Researcher: How does a binder grip a mostly helical surface where greasy side chains lie among charged ones? Covering the first kind is favorable, but taking water from the second has a cost. The target is a TrmB N-terminal domain-containing transcription regulator from Thermococcaceae.

Its sequence is: MKHEDKLTKLETLLRAIGLKKNEIMIYRLLVEKKRGMRIKEIQKELGISERSVRTHVLNLYRKGLLKRELIQRGWLGYIYTAVSPGEILQRIKEHIMKSIEELEKEFKNQTRS

The starting nanobody, numbered sequentially along its chain, is: QVQLVESGGGVVQPGRSLRLSCAASGFDLIFYDSGWYRQAPGKQRELVASINPAAGTTNYADSVKGRFTISRDNSKNTMYLQMNSLKPEDTAVYYCATKHFLTFGGYPYWGQGTQVTVSS

A model of the two together, with the target as the first chain:
């Protein structure tokens, strides 16, 4: 019997709701590291261009999968952290449930009198 | 690169119609909560109409109900606002805005706006 890990199942769901492969790869890295990372650290870990990392990190941040904190340690820059998988799952669940409830009302309101 | 571009604004007489378009690039609108906002001179920006990504459920400001219709064409990745029976009080800069349904808080993506002027 084959077992998928929890993160692989989550990745499938994230892809289904419109996240790109490289966005998911970066999110997984940050979840697994369980600490904040700078753009250059992410770049080093994944071996992809700084431009690609910046693009996908910005997209993840704007989608609410990452948080960032401005840090000054001899220079000024952001440290990015993953929003927990549990929080992301809860937000997906809330959205789907709200959408189902709205559709149910529409079909009920289509009843002829 | 996330980009929203409005078009379709103009000067029209009261009672006439306009259709605004918001062309989206860099993301798929089907996964986004999207809406039209407007701002008249000296006033706060206000929501006009919104459309949610999954069910396509729409919501309207009371001042435009029955006159405006928001819609989406996913094949063109474009959102529309059909504005009928225009009144002088509809004069404003109209903005489209969007956020992924996972985003908490306010809208991070906005277009540059298109002017709608209704004058007699």
């Amino acid at each position: 019997m084959k077992h998928e890990d929890k993160l692989t199942k989550l990745e499938t769901l994230l892809r289904a709701i419109g996240l790109k492969k490289n966005e998911i790869m970066i999110y997984r890295l940050l979840v697994e590291k369980k600490r904040g990372m700078r753009i250059k650290e992410i770049q080093k870990e994944l071996g992809i261009s700084e431009r690609s990392v910046r693009t996908h990190v910005l997209n993840l941040y704007r989608k609410g999968l990452l948080k960032r904190e401005l840090i000054q340690r001899g220079w000024l820059g952001y440290i990015y952290t993953a929003v927990s998988p549990g929080e992301i799952l809860q937000r997906i669940k809330e959205h789907i449930m709200k959408s189902i409830e709205e559709l149910e009302k529409e079909f009920k309101n289509q009843t002829r009198s | 690169q996330v980009q929203l571009v409005e078009s379709g604004g103009g000067v029209v007489q009261p009672g006439r119609s306009l259709r605004l378009s918001c062309a989206a690039s860099g993301f798929d609108l089907i996964f986004y909560d999207s809406g039209w906002y407007r701002q008249a001179p000296g006033k706060q920006r206000e929501l006009v109409a919104s459309i949610n990504p999954a069910a396509g459920t729409t919501n309207y400001a009371d001042s435009v109900k029955g006159r405006f219709t928001i819609s989406r064409d996913n094949s063109k990745n474009t959102m529309y606002l059909q504005m009928n029976s225009l009144k002088p009080e509809d004069t404003a800069v109209y903005y489209c805005a969007t956020k992924h349904f996972l985003t908490f808080g306010g809208y991070p993506y906005w277009g540059q706006g298109t002017q709608v002027t209704v004058s007699s």

Modeller: All the structures and binding effects I describe are computed, and none is measured.

Researcher: Should I expect His100Met with Leu102Asp, both in the binder's CDR3 loop, to boost binding?

Modeller: No, expect a decline. Neither this candidate nor the start has a reliable placement on the target, so contacts cannot explain it. The start remains the baseline, the design each candidate is built on and compared with.

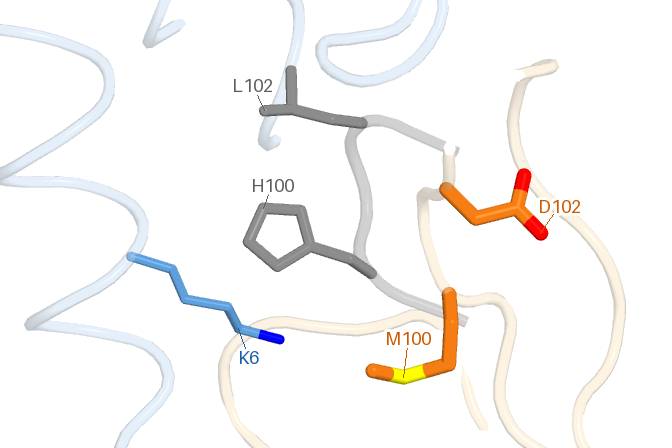
His100Met and Leu102Asp near target Lys6, with the old binder laid onto the new pose, old side chains gray, new ones orange and target residues blue. The close-ups each come from a single predicted structure, whose polar contacts are dashed; some don't hold up in repeat predictions, and the text doesn't count them.

Researcher: Consider His100Met alone. Does it raise, lower or preserve binding?

Modeller: It lowers predicted binding, so the baseline stays. Methionine is unfavorable here even without the aspartate, though the pose is still too uncertain to say why.

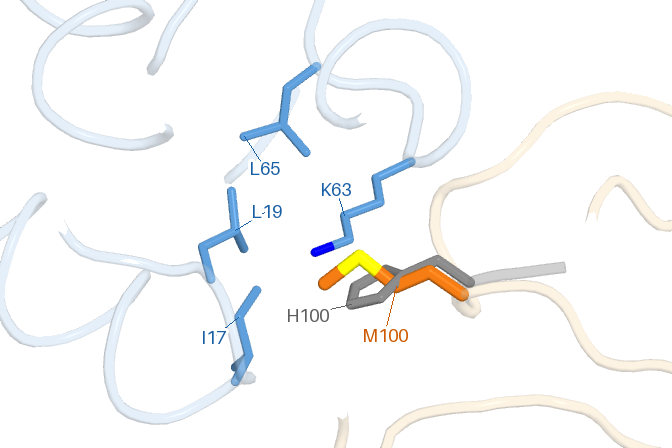
His100Met with target Ile17, Leu19, Lys63 and Leu65.

Researcher: Should I prioritize Phe104Met, also in CDR3?

Modeller: Yes, predicted binding rises, and this becomes the baseline. The binder now has a credible pose, with its Met104 against target Arg91. A flexible chain may fit beside arginine more easily than a rigid ring, but I have no dependable phenylalanine contacts to compare.

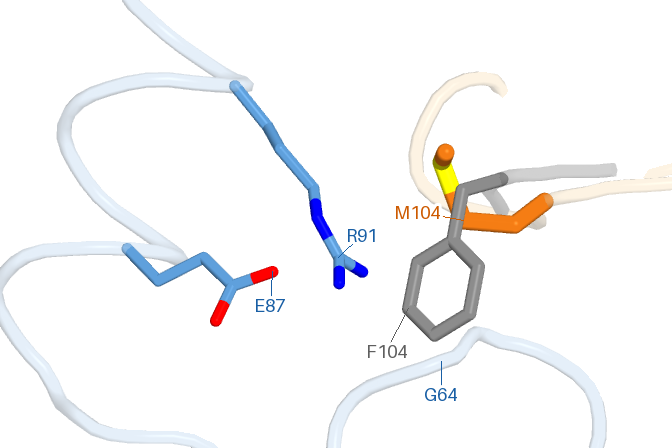
Phe104Met with target Gly64, Glu87 and Arg91.

Researcher: Would Ala54Leu, in CDR2, boost binding?

Modeller: Yes, a boost is predicted, and leucine is carried forward. Both side chains rest on target Ser99, but leucine may fill the space along that helix better. Elsewhere, the binder's Gly26 backbone gains a hydrogen bond to target Lys20. Binder Ala55 shifts from target Glu102 to Ser99, binder Leu102 shifts from target Leu65 to Lys63, and binder Pro53 leaves target His95, so some benefit may come from reseating the loops.

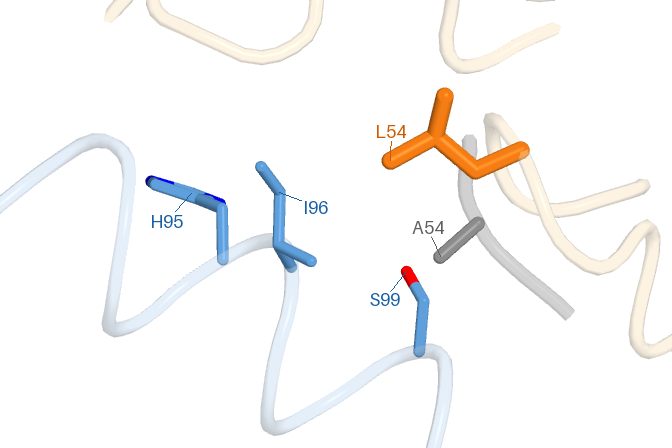
Ala54Leu with target His95, Ile96 and Ser99.

Researcher: What does Thr57Asn, in the same loop, do to binding?

Modeller: It lowers it in the prediction, so threonine stays. Threonine only grazes target Glu102 and Glu106, while asparagine settles against Glu102. That closer contact doesn't explain the decline.

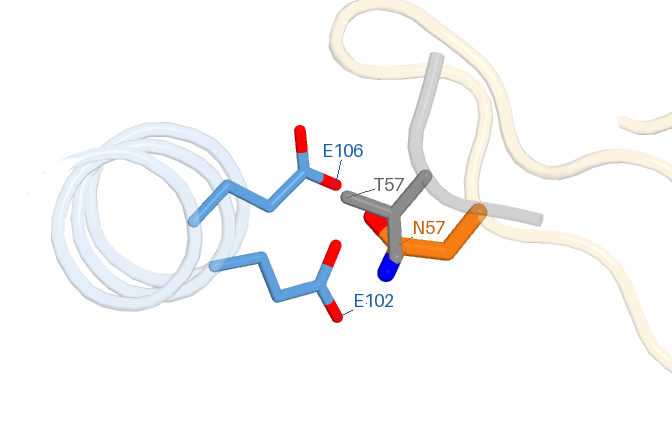
Thr57Asn with target Glu102 and Glu106.

Researcher: Is Thr103Asp, in CDR3, one to prioritize?

Modeller: Yes, computed binding rises, and it joins the baseline. Threonine simply lies against target Arg62. Aspartate keeps that contact and forms salt bridges with target Arg62 and Lys63, while binder Tyr109 gains a hydrogen bond to the arginine. A negative charge appears well matched to these neighboring positive ones.

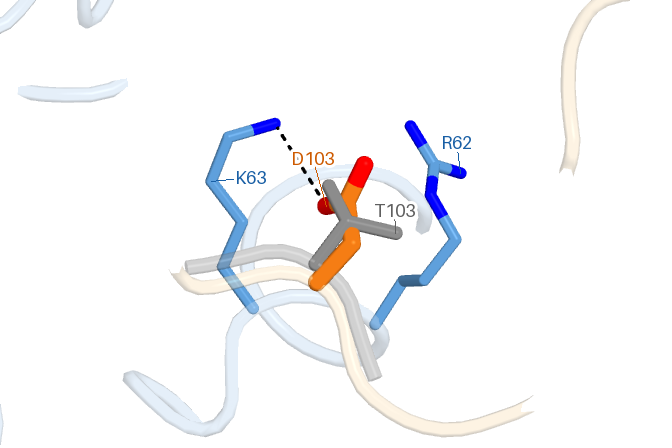
Thr103Asp with target Arg62 and Lys63.

Researcher: Should I expect a boost from Asp103Gln?

Modeller: No, expect a steep decline, so aspartate stays. Glutamine touches target Lys63, but both salt bridges disappear, along with the hydrogen bond from binder Tyr109 to target Arg62. Glutamine is polar but neutral, which suggests that polarity cannot substitute for charge here.

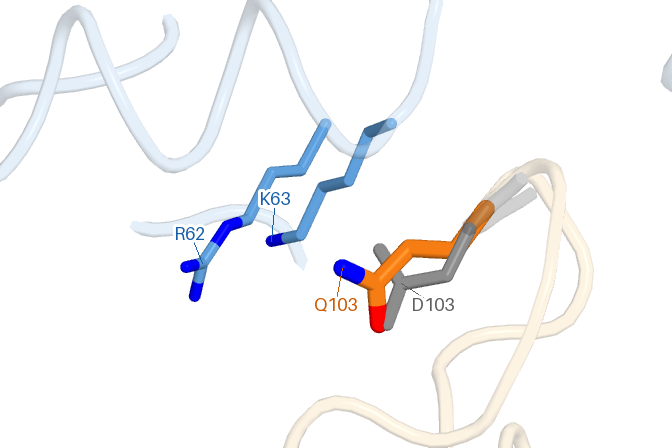
Asp103Gln with target Arg62 and Lys63.

Researcher: Consider Asp103Ser with Pro108Asp, which moves the charge along CDR3. Does binding rise, fall or hold?

Modeller: It is predicted to fall, and neither mutation is kept. Binder Pro108 rests on target Arg62, and its replacement makes a salt bridge and a backbone hydrogen bond there. However, Ser103 scarcely reaches target Arg62 and Lys63, and binder Asn52 and Tyr109 lose their respective hydrogen bonds to target Glu102 and Arg62. The new bridge apparently cannot repay those losses, though the two mutations' effects can't be separated.

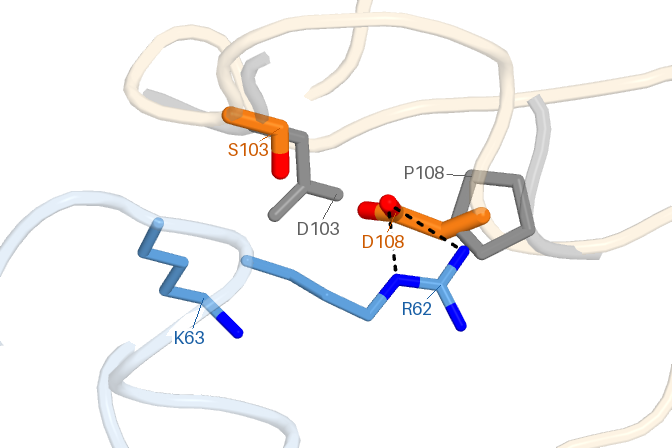
Asp103Ser and Pro108Asp with target Arg62 and Lys63.

Researcher: Should Thr57Ser be a priority?

Modeller: There is no particular reason, as predicted binding is about the same and the baseline stands. In the current baseline, Thr57 hydrogen-bonds to target Glu102. Serine keeps that bond and sits against the glutamate, suggesting that the hydroxyl matters more than threonine's methyl group.

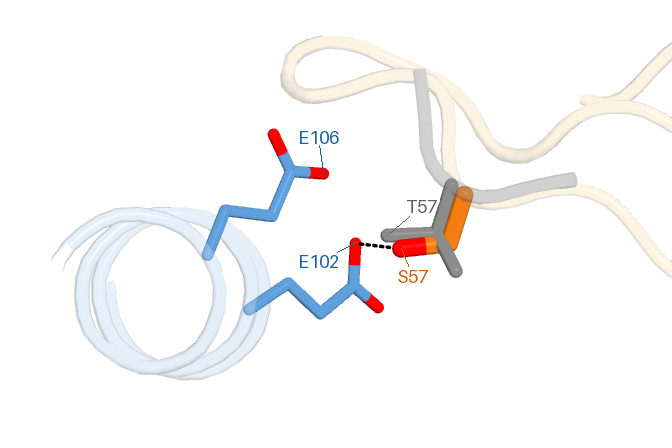
Thr57Ser with target Glu102 and Glu106.

Researcher: Would Leu54Trp together with Leu102Gly boost binding?

Modeller: No, expect a large drop, and both leucines stay. In the baseline, binder Leu54 meets target Ser99, while binder Leu102 lies against target Lys63 and Ile92 and hydrogen-bonds through its backbone to Arg91. The candidate has no trustworthy pose. Tryptophan may be too bulky, and glycine removes a side chain and may loosen CDR3, but either or both could be responsible.

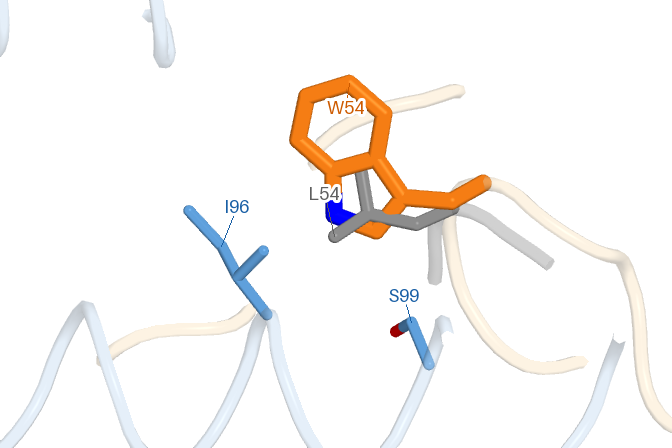
Leu54Trp with target Ile96 and Ser99, the candidate laid onto the earlier design's pose.

Researcher: Take Leu102Phe. Does it raise, lower or preserve binding?

Modeller: It lowers modelled binding, so leucine remains. The ring keeps leucine's contacts and also presses on target Ile17, Leu65, Ile88, Arg91 and His95. Binder Phe31 gains contact with target Ala16, and binder Asp103 adds packing against target Lys63. These gains don't account for the result, a reminder that touching more residues need not mean fitting better.

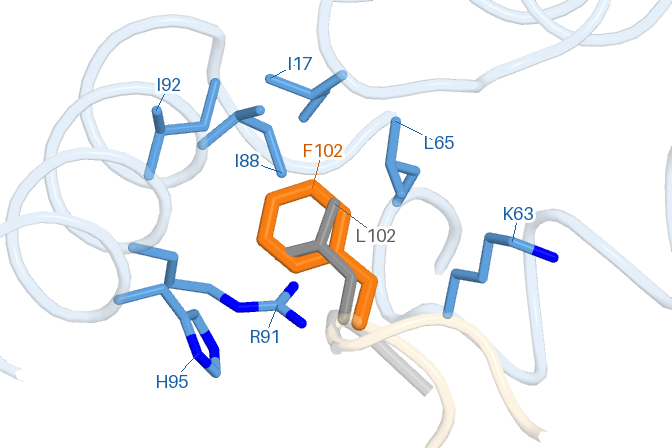
Leu102Phe with target Ile17, Lys63, Leu65, Ile88, Arg91, Ile92 and His95.

Researcher: Should I prioritize Thr57Val with Pro108Glu?

Modeller: No, predicted binding falls sharply, and the pair is dropped. Valine touches target Glu102 but lacks the hydroxyl to hydrogen-bond with it. Binder Glu108 lies on target Arg62, as proline does, without forming a salt bridge. That arginine loses its packing with binder Asp103 and its hydrogen bond with Tyr109, although binder Phe31 gains contact with target Ala16. The damage could arise at either mutated position.

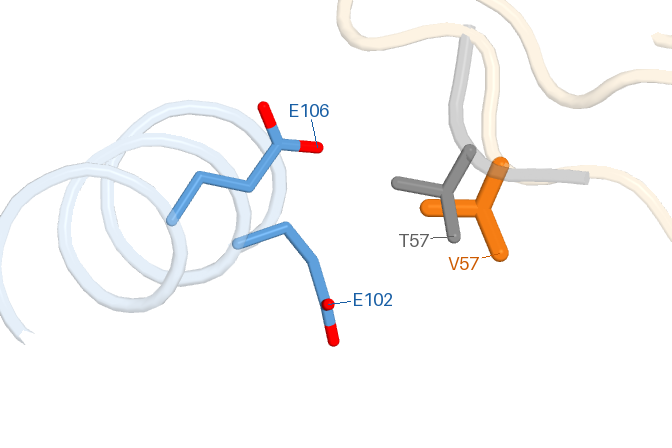
Thr57Val with target Glu102 and Glu106.

Researcher: Should I expect Leu54Asn to strengthen binding?

Modeller: No, expect it to be much weaker, so leucine stays. Asparagine still rests on target Ser99 and adds hydrogen bonds to it and His95. But binder Phe101 loses its backbone hydrogen bond to that histidine, binder Leu102 trades packing on target Ile92 for Arg91, and binder Ala55 moves from target Ser99 to Glu102. The position seems to prefer a nonpolar side chain, perhaps because the amide's new bonds don't repay the water it gives up.

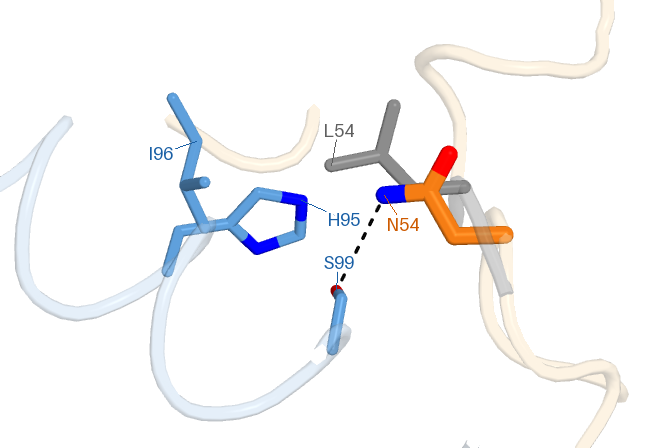
Leu54Asn with target His95, Ile96 and Ser99.

Researcher: Consider Phe27Tyr, in CDR1. Which way does binding go?

Modeller: Predicted binding is roughly preserved, and the baseline keeps phenylalanine. That ring only brushes target Lys20, and tyrosine makes no lasting target contact, so the added hydroxyl probably has little to act on.

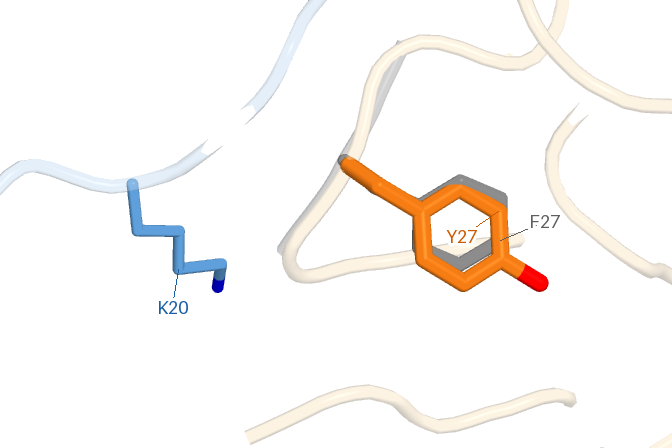
Phe27Tyr with target Lys20.

Researcher: Does Phe101Ile, in CDR3, deserve priority?

Modeller: No, computed binding falls, and it is set aside. Phenylalanine spans target Ile17 and His95. Isoleucine keeps the packing and backbone hydrogen bond with His95 but loses Ile17. Binder Phe31 also loses target Gly18, while binder Leu102 gains packing on target Arg91. The ring's reach may be what links the two helices.

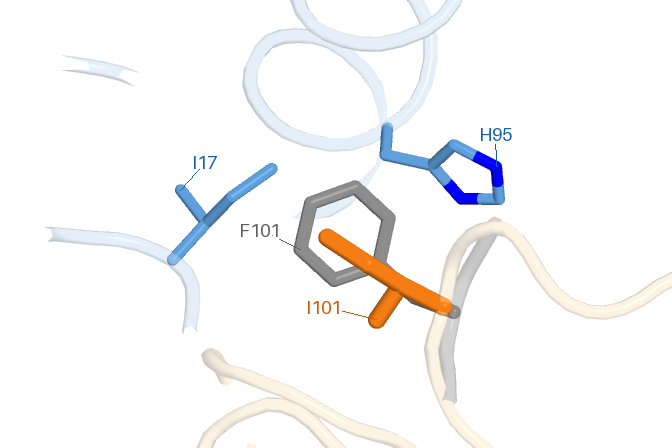
Phe101Ile with target Ile17 and His95.

Researcher: Should I expect a boost from Phe31Leu in CDR1 with Pro53Ala in CDR2?

Modeller: Yes, a boost is predicted, and both are kept. Binder Phe31 touches target Ile17 and Gly18, whereas leucine touches only Ile17. At binder position 53, proline and alanine alike just skim target Ser99. These contacts offer no clear explanation, and neither mutation can take the credit alone.

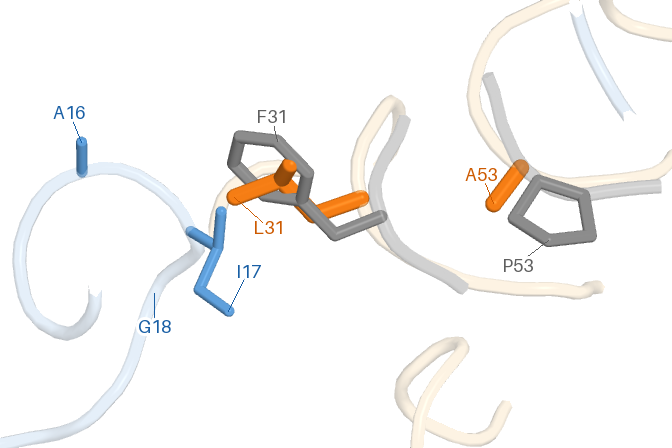
Phe31Leu and Pro53Ala with target Ala16, Ile17 and Gly18.

Researcher: Which candidate is best overall?

Modeller: The one carrying Phe31Leu, Pro53Ala, Ala54Leu, Thr103Asp and Phe104Met. It is predicted to bind far better than the start, with a confidently modelled interface.

Its sequence is: QVQLVESGGGVVQPGRSLRLSCAASGFDLILYDSGWYRQAPGKQRELVASINALAGTTNYADSVKGRFTISRDNSKNTMYLQMNSLKPEDTAVYYCATKHFLDMGGYPYWGQGTQVTVSS

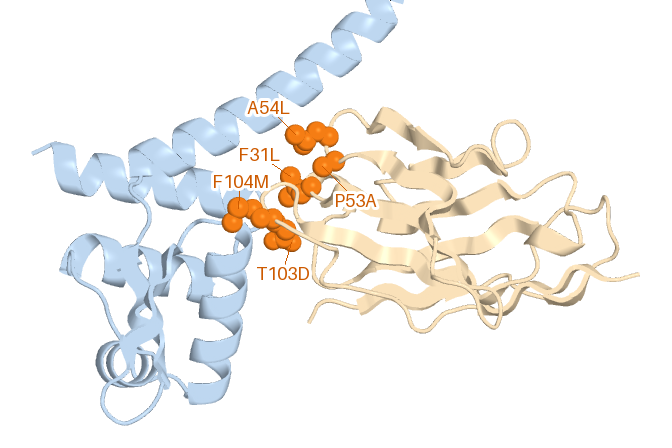
The whole final complex, with the target pale blue, the binder pale orange and side chains that differ from the start as orange spheres.

Researcher: So what does this target want from a binder?

Modeller: The predictions favor a CDR3 that combines a well-placed negative charge with nonpolar packing. In the final design, binder Asp103 forms a salt bridge with target Lys63 and rests on Arg62. That arginine also supports binder Pro108 and shares a backbone-to-backbone hydrogen bond with binder Met104, which is preferred over phenylalanine. Binder His100 hydrogen-bonds to the backbone of target Ile17, the binder's aromatic Phe101 spans target Ile17 and His95, and its medium-sized Leu102 fits against target Lys63 and Ile92.

In CDR2, they favor leucine at 54, against target Ile96 and Ser99, and a small hydroxyl side chain at 57 for target Glu102. CDR1 contributes Leu31 on target Ile17 and a Gly26 backbone hydrogen bond to target Lys20.

On the binder, they argue against neutralizing 103, and against asparagine at 54 or 57, methionine at 100, isoleucine at 101 and phenylalanine at 102. Extra contacts alone are a poor guide, since several candidates gain them and still lose predicted binding.